# Fitting a nanobody to a response regulator receiver domain

The binder covers a patch of strands, loops and flanking helices on a response regulator receiver domain-containing protein from Flavisolibacter ginsengisoli. This surface mixes aromatic and acidic side chains with exposed backbone.

Target: MNYLLQTIFEKEYRFVPVADVFQATHQLRINKQIGALIVDVDFQPQQSWELIQHIKSSRLFKIPVIVLATENNDSVKQKSYEFELDEIFFKPFNPVDLIAAIKNLTSETMLSNV

Starting nanobody: QVQLVESGGGLVQAGDSLTLSCAASGRTFSTKAMGWFRQHPGKEREFVASINLVRDKTYYADSVKGRFTISRDDVKNMVYLQMNSLKPEDTAVYYCAAARFSSNVIREDAYDYWGQGTQVTVSS

Folding the sequences together gives this model.
Amino acid sequence: MNYLLQTIFEKEYRFVPVADVFQATHQLRINKQIGALIVDVDFQPQQSWELIQHIKSSRLFKIPVIVLATENNDSVKQKSYEFELDEIFFKPFNPVDLIAAIKNLTSETMLSNV
Amino acid sequence: QVQLVESGGGLVQAGDSLTLSCAASGRTFSTKAMGWFRQHPGKEREFVASINLVRDKTYYADSVKGRFTISRDDVKNMVYLQMNSLKPEDTAVYYCAAARFSSNVIREDAYDYWGQGTQVTVSS
């Protein structure tokens, strides 16, 4: 399942599930507090990479994209360069590390202004 | 592209201390983890120590905990491995590695850039 992260209260996050590009872009248009995209590329890989491509190529939405994956195979490595991914977490991973990466990629100013 | 050059290896006696250095150059601002791996003769390369640079969290293999310390100097783009109480079983080629991502920094396949290695030999 892929998620948009909504800032609820200073440094607290709400996960908004999105199933496809349409749901993701709809949420991004109506909710200006969304500050990141988390995509698990093991879940429906083709559709997940299409979502990443759409968001990373968008001139309307400039949010960090964090990828979850099991393997760092040649395909994942190539796409990480192609799309200039912001972060990749290889499963299994420490959730504390994921939270820290989210905080690093989202500015406190950006979180406060959304 | 990041280039890594290890230094500080050599021959020491059991019980001695040694500090390895890793100099990073190139697009170093894009790396989010640094680590040390080692390869014993005839064996696969194994994890030694690493640091997640996003939150300054360090990780150690059980065999080196309490004896080795990884540290960094962001101004100089240096990473260090301080090795205390060295044992003959620490004899290996030590490799510095860097990763673009901060996840799972104990896995060899998470690292994108590698140095050429430096030999550490601990005599009994």
């Amino acid at each position: 399942m892929n998620y948009l992260l909504q800032t609820i209260f200073e440094k607290e996050y709400r996960f908004v599930p999105v199933a496809d590009v349409f749901q993701a872009t709809h949420q991004l248009r109506i909710n200006k507090q969304i500050g990141a995209l988390i995509v698990d590329v093991d879940f429906q890989p083709q559709q997940s990479w299409e979502l990443i491509q759409h968001i990373k190529s968008s001139r309307l939405f400039k949010i960090p994209v964090i990828v979850l994956a099991t393997e760092n195979n040649d395909s994942v490595k190539q796409k990480s360069y192609e799309f200039e991914l912001d972060e990749i977490f290889f499963k299994p991973f420490n959730p504390v590390d994921l939270i820290a990466a989210i905080k690093n990629l989202t500015s406190e100013t950006m979180l406060s202004n959304v | 592209q990041v280039q890594l050059v290890e230094s500080g290896g050599g021959l020491v006696q059991a019980g001695d201390s040694l500090t390895l250095s890793c100099a990073a150059s190139g697009r170093t601002f894009s790396t989010k983890a640094m680590g040390w791996f080692r390869q014993h003769p005839g064996k696969e390369r194994e994890f030694v120590a690493s640091i997640n640079l996003v939150r300054d969290k360090t990780y150690y293999a059980d065999s080196v905990k309490g004896r080795f310390t990884i540290s960094r100097d962001d101004v100089k783009n240096m990473v260090y491995l301080q090795m205390n109480s060295l044992k003959p079983e620490d004899t290996a080629v030590y490799y510095c590695a860097a990763a673009r991502f901060s996840s799972n920094v104990i896995r060899e396949d998470a690292y994108d850039y590698w140095g050429q290695g430096t030999q550490v030999t601990v005599s009994s």

Numbering runs sequentially along each chain, without an antibody scheme. All structures and outcomes are computed, not measured: each change is judged by how a structure prediction model rates the interface.

## Mutant 1: R100L+S103F

In the binder's CDR3, R100 hydrogen-bonds to target S80 and rests against Y81, while S103 touches target F89. The mutant ranks lower than the start, with no reliable pose. Leucine cannot make arginine's side-chain hydrogen bond, and phenylalanine may crowd the strand.

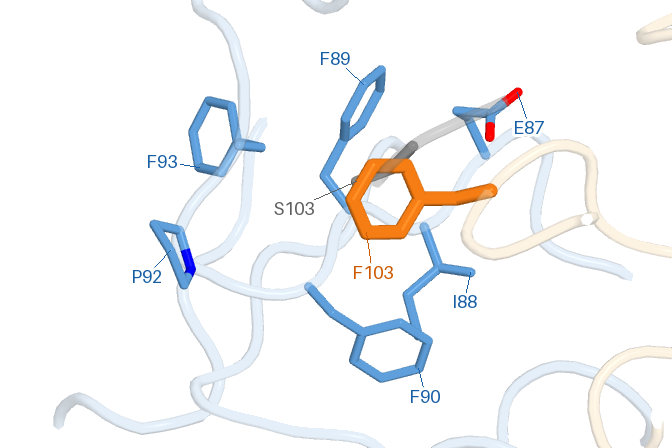
S103F near target I88, F89 and F90, with the old side chain gray, the new one orange and target residues blue. These views use one predicted model apiece and draw its polar contacts as dashes; the text counts only contacts that most of the models share.

## Mutant 2: F101R+S102Y

Binder F101 lies against target S80, D86, E87 and I88, and S102 hydrogen-bonds to target E87 through backbone and side chain. Predicted affinity falls, and the model cannot place the binder confidently. Losing the phenyl ring or the short hydroxyl could each explain this.

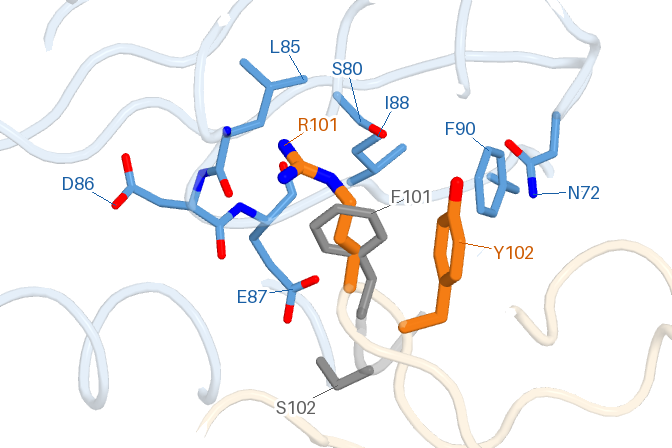
F101R+S102Y overlaid on the earlier pose, near target S80, E87 and I88.

## Mutant 3: F101Y+A110P

Binder F101 fills its site beside target I88, whereas A110 only grazes target N72. This pair ranks lower and yields no dependable pose. The added hydroxyl may not fit, or proline may distort CDR3.

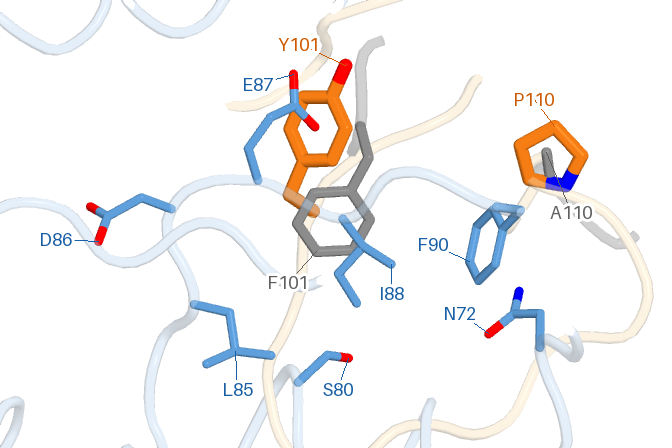
F101Y+A110P overlaid on the earlier pose, near target N72, I88 and F90.

## Mutant 4: T31I+A110G

Binder T31, in CDR1, has no consistent target contact, and A110 brushes target N72. Predicted affinity drops, and the pose becomes uncertain. Such sparse contacts do not explain the loss, though glycine might loosen the loop.

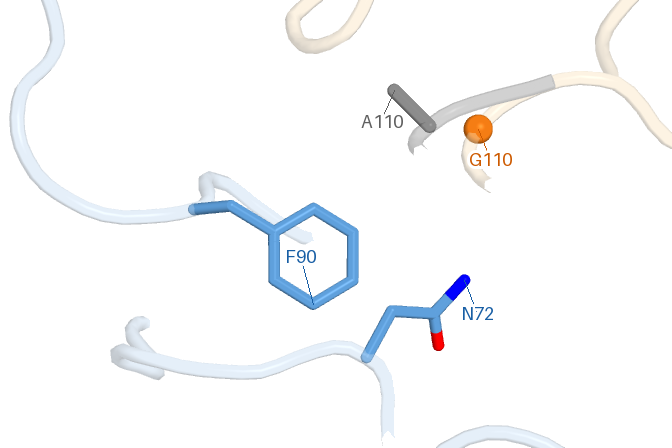
A110G near target N72 and F90.

## Mutant 5: K32R+F101L

Binder K32, in CDR1, hydrogen-bonds to the backbone of target D86, a residue F101 also touches. The mutant ranks lower, without a settled pose. Both changes are conservative, but leucine lacks the flat ring, and arginine presents its charge differently from lysine.

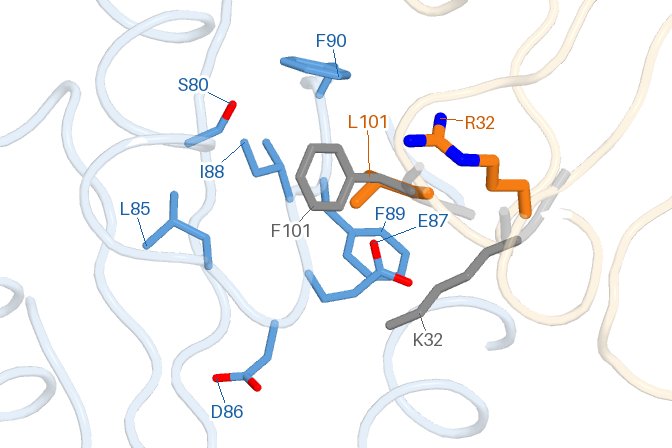
K32R+F101L overlaid on the earlier pose, near target D86, E87 and I88.

## Mutant 6: R55V+Y113K

In CDR2, binder R55 lies over target V96 and A100 and forms a salt bridge with D97. Binder Y113 skims target Y81. Predicted affinity falls, and no convincing pose emerges. Valine cannot form the bridge, but the cause could equally lie with the new lysine.

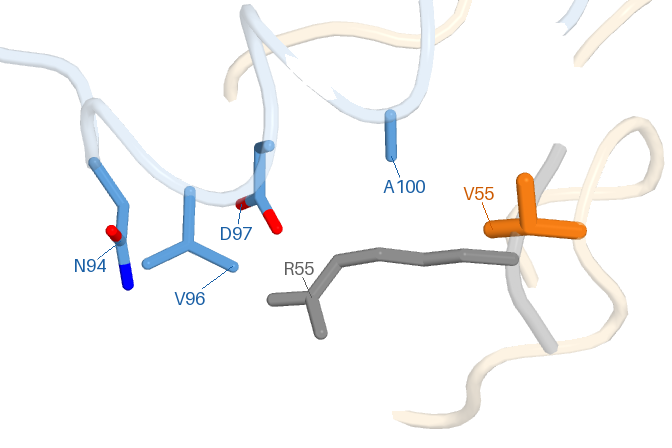
R55V near target V96, D97 and A100.

## Mutant 7: S103M+Y113M

Binder S103 touches target F89, and Y113 barely reaches target Y81. The ranking is essentially unchanged, so the starting design stays.

The binder adopts a different pose, in which M103 lies against target L85, D86 and E87 and bonds to E87 through its own backbone. M113 makes no steady contact. The tie therefore does not show that methionine fits the original site.

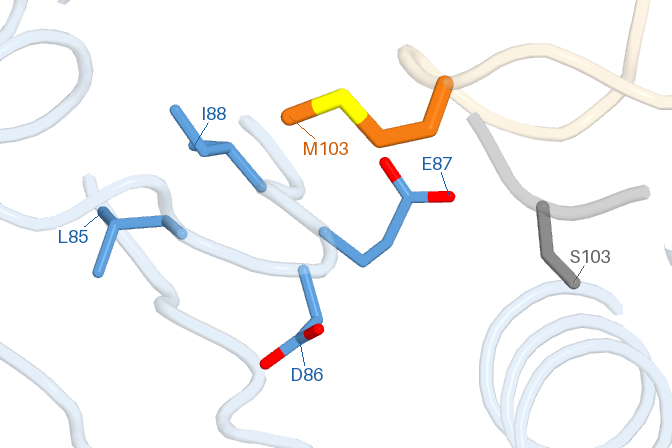
S103M near target L85, D86 and E87, with the old binder overlaid on the new pose.

## Mutant 8: S102N+S103F

Binder S102 hydrogen-bonds to target E87, and S103 sits against target F89. The result ranks lower and lacks a trustworthy pose. S103F has now appeared in two losses, which suggests crowding, although asparagine may also disturb the bonds to E87.

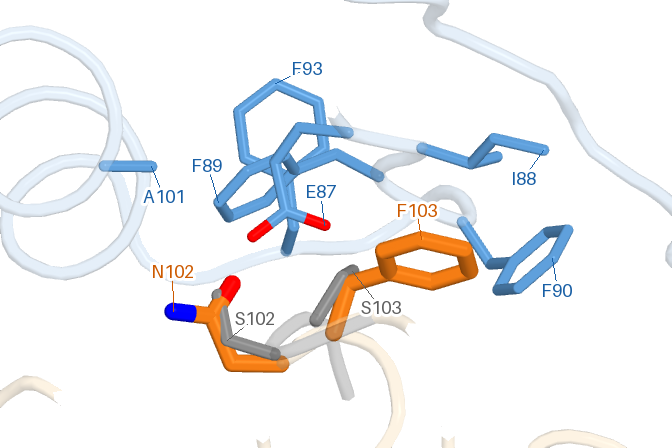
S102N+S103F overlaid on the earlier pose, near target E87, I88 and F89.

## Mutant 9: R55Q+F101E

Binder R55 pairs with target D97, and F101 nestles against target D86, E87 and I88. Predicted affinity declines, with the binder's placement unresolved. Glutamate at 101 would bring negative charge beside two acids, a plausible source of repulsion.

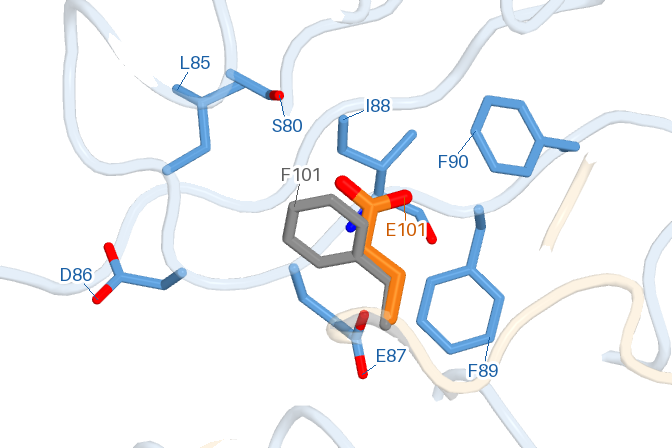
F101E overlaid on the earlier pose, near target D86, E87 and I88.

## Mutant 10: L53F+R55A

Binder L53 has no steady target contact, while R55 covers target V96 and A100 and bridges to D97. This mutant ranks higher and becomes the best design so far.

F53 also stays clear of the target, and A55 only brushes target D97 and A100. Binder K57 now forms the salt bridge with D97, perhaps because alanine leaves it room. R55 is thus dispensable here, though F53 may share the credit by shaping CDR2.

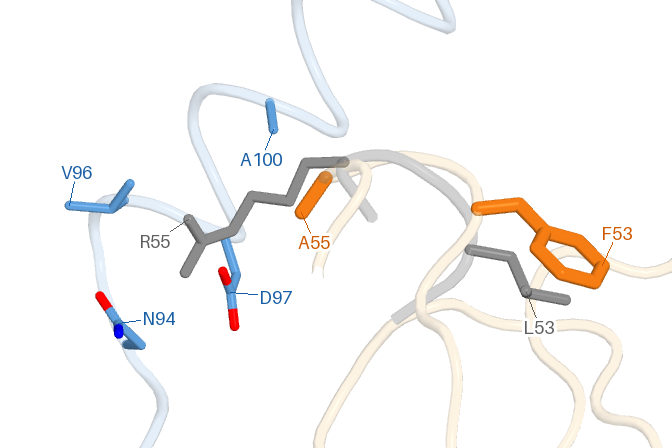
L53F+R55A near target V96, D97 and A100.

## Mutant 11: A55Q+R100S

Binder A55 lightly touches target D97 and A100, and binder R100 engages target S80 and Y81. Predicted affinity falls sharply from mutant 10, leaving no reliable pose. Serine probably cannot span arginine's reach, and glutamine might obstruct binder K57.

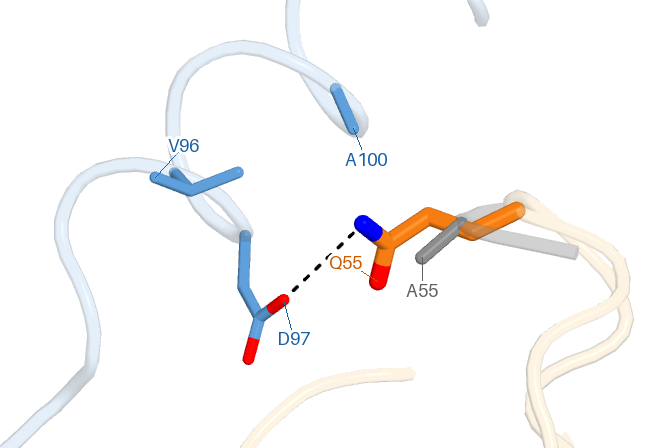
A55Q near target V96, D97 and A100.

## Mutant 12: N52L+S103K

Binder N52 grazes target D97. Binder S103 touches target F89 and now hydrogen-bonds to the backbone of F90. The mutant ranks far lower, and its pose is uncertain. Lysine may be too long for the space beside the strand, though leucine could also unsettle CDR2.

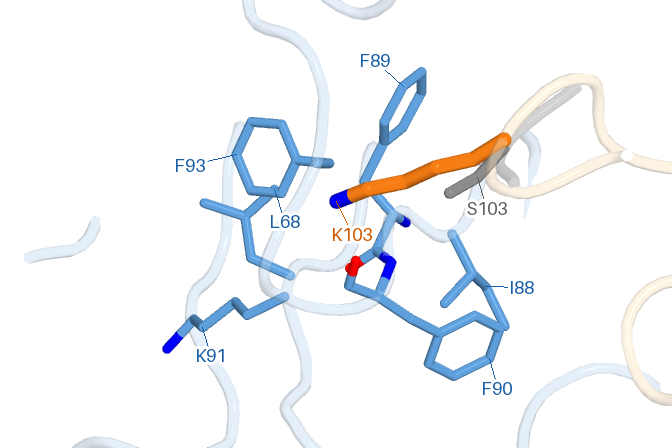
S103K overlaid on the earlier pose, near target I88, F89 and F90.

## Mutant 13: S103G+Y111Q

Binder S103 contacts target F89 and the F90 backbone, while Y111 has no lasting target contact. Predicted affinity rises markedly over mutant 10, and both changes carry forward.

G103 makes a backbone-to-backbone hydrogen bond with target I88. Binder F101 gains contact with target L85, and binder R107 with target F90. Glycine plausibly lets the loop settle closer to the strand. Q111 makes no steady contact, but an indirect contribution remains possible.

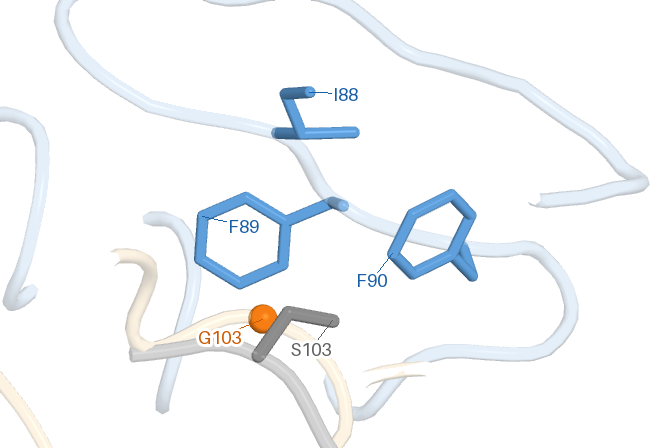
S103G near target I88, F89 and F90.

## Mutant 14: R100Q+G103P

Binder R100 holds target S80 and Y81, and G103 bonds to the target I88 backbone. This pair ranks far below mutant 13.

Q100 barely reaches target Y81, and P103 rests on target E87 and F89, without a backbone NH to donate. Binder F101 gains contact with target Y81 and a backbone bond to I88, but leaves D86 and E87. Binder K32 comes against target E87, while S102 loses its backbone bond there. The loop appears to have slipped, and either change could be responsible.

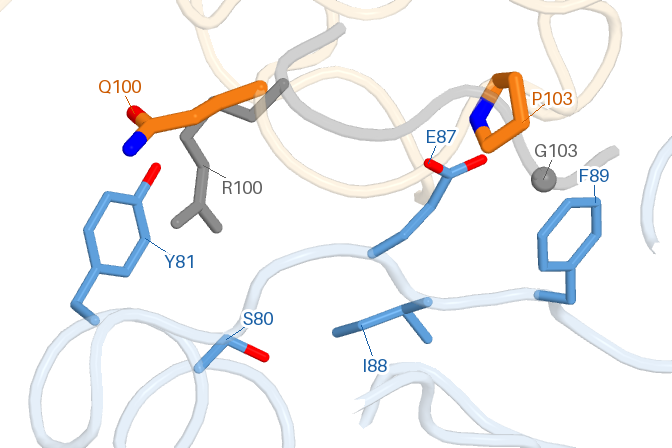
R100Q+G103P near target S80, Y81, E87 and F89.

## Mutant 15: I106G+D109S

Binder I106 has no regular target contact, and D109 hydrogen-bonds through its backbone to target N72. Predicted affinity rises over mutant 13, making this the best design so far.

S109 hydrogen-bonds to target E71, which aspartate may have repelled. G106 makes no steady contact but could let the loop rearrange. Binder R107 now lies against target E71, and binder N104 meets target F90 and bonds to the I88 backbone. G103 gives up its own bond to I88, while binder V54 and F101 lose contact with target A101 and L85, respectively.

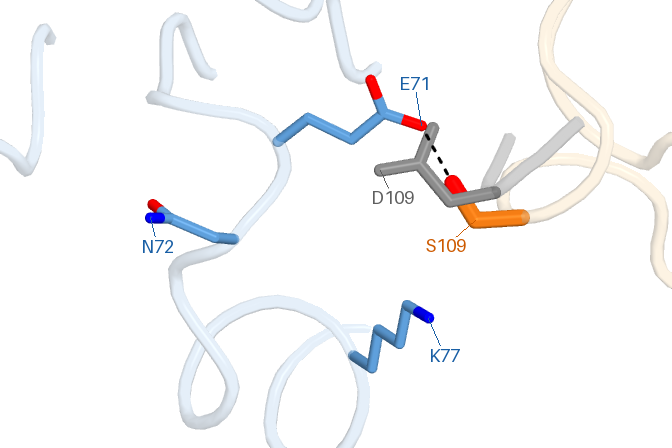
D109S near target E71, N72 and K77.

## Mutant 16: Y59R+A110Y

Binder Y59, in CDR2, hydrogen-bonds to target D97, and A110 now rests on target F90. The mutant ranks far lower than mutant 15.

R59 makes no steady contact despite its charge. Y110 touches target E71 and F90 and bonds to the N73 backbone, but binder N104 loses its bond to target I88. The new contacts apparently cannot offset the lost hydrogen bonds.

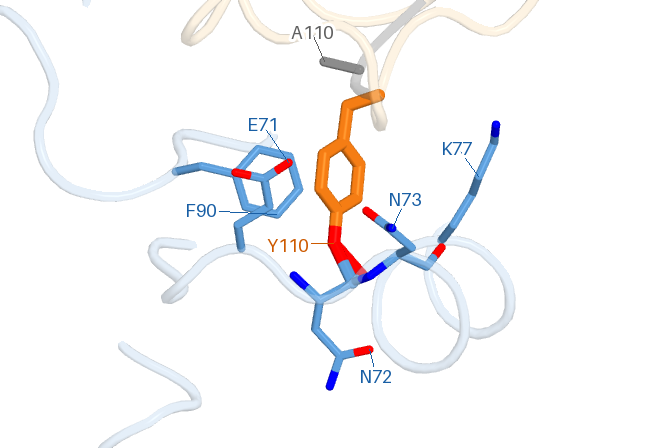
A110Y near target E71, N73 and F90.

## What this target wants

The best design overall is mutant 15, carrying L53F+R55A+S103G+I106G+D109S+Y111Q. It ranks far above the start and has a confidently predicted interface.

Final nanobody: QVQLVESGGGLVQAGDSLTLSCAASGRTFSTKAMGWFRQHPGKEREFVASINFVADKTYYADSVKGRFTISRDDVKNMVYLQMNSLKPEDTAVYYCAAARFSGNVGRESAQDYWGQGTQVTVSS

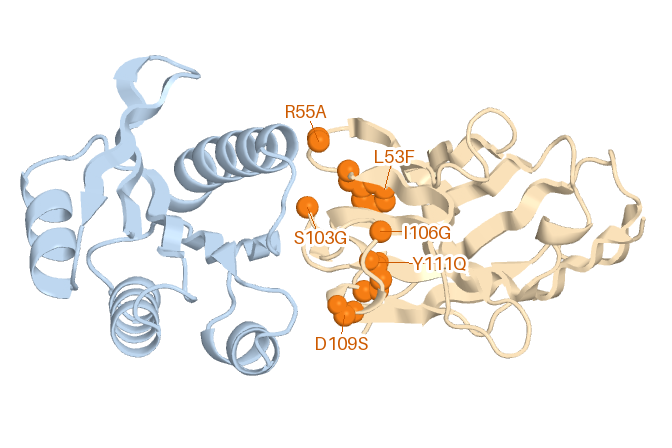
The final complex, with the target pale blue, the binder pale orange and changed side chains as orange spheres.

The predictions favor a CDR3 that follows the target's E87–F90 strand closely. Binder R100 supplies a long polar reach to target S80 and Y81, F101 a phenyl ring against target I88, and S102 a small hydroxyl for target E87. Binder N104 bonds to the target's I88 and F90 backbone, while R107 and A110 cover target F90 and D112 bonds to target Y81.

Around this core, the target's acids are met by positive charges and hydroxyls: E87 by binder K32, D97 by K57 and Y59, and E71 by R107 and S109. Binder V54 adds nonpolar contact with target A100 and N104.

Small residues are favored at binder positions 55, 103, 106 and 109. The predictions argue against replacing R100, F101, S102, Y59 or A110, against bulk or proline at 103, and against acids facing the target's own. Because every change came paired with another, these single-position preferences remain inferences.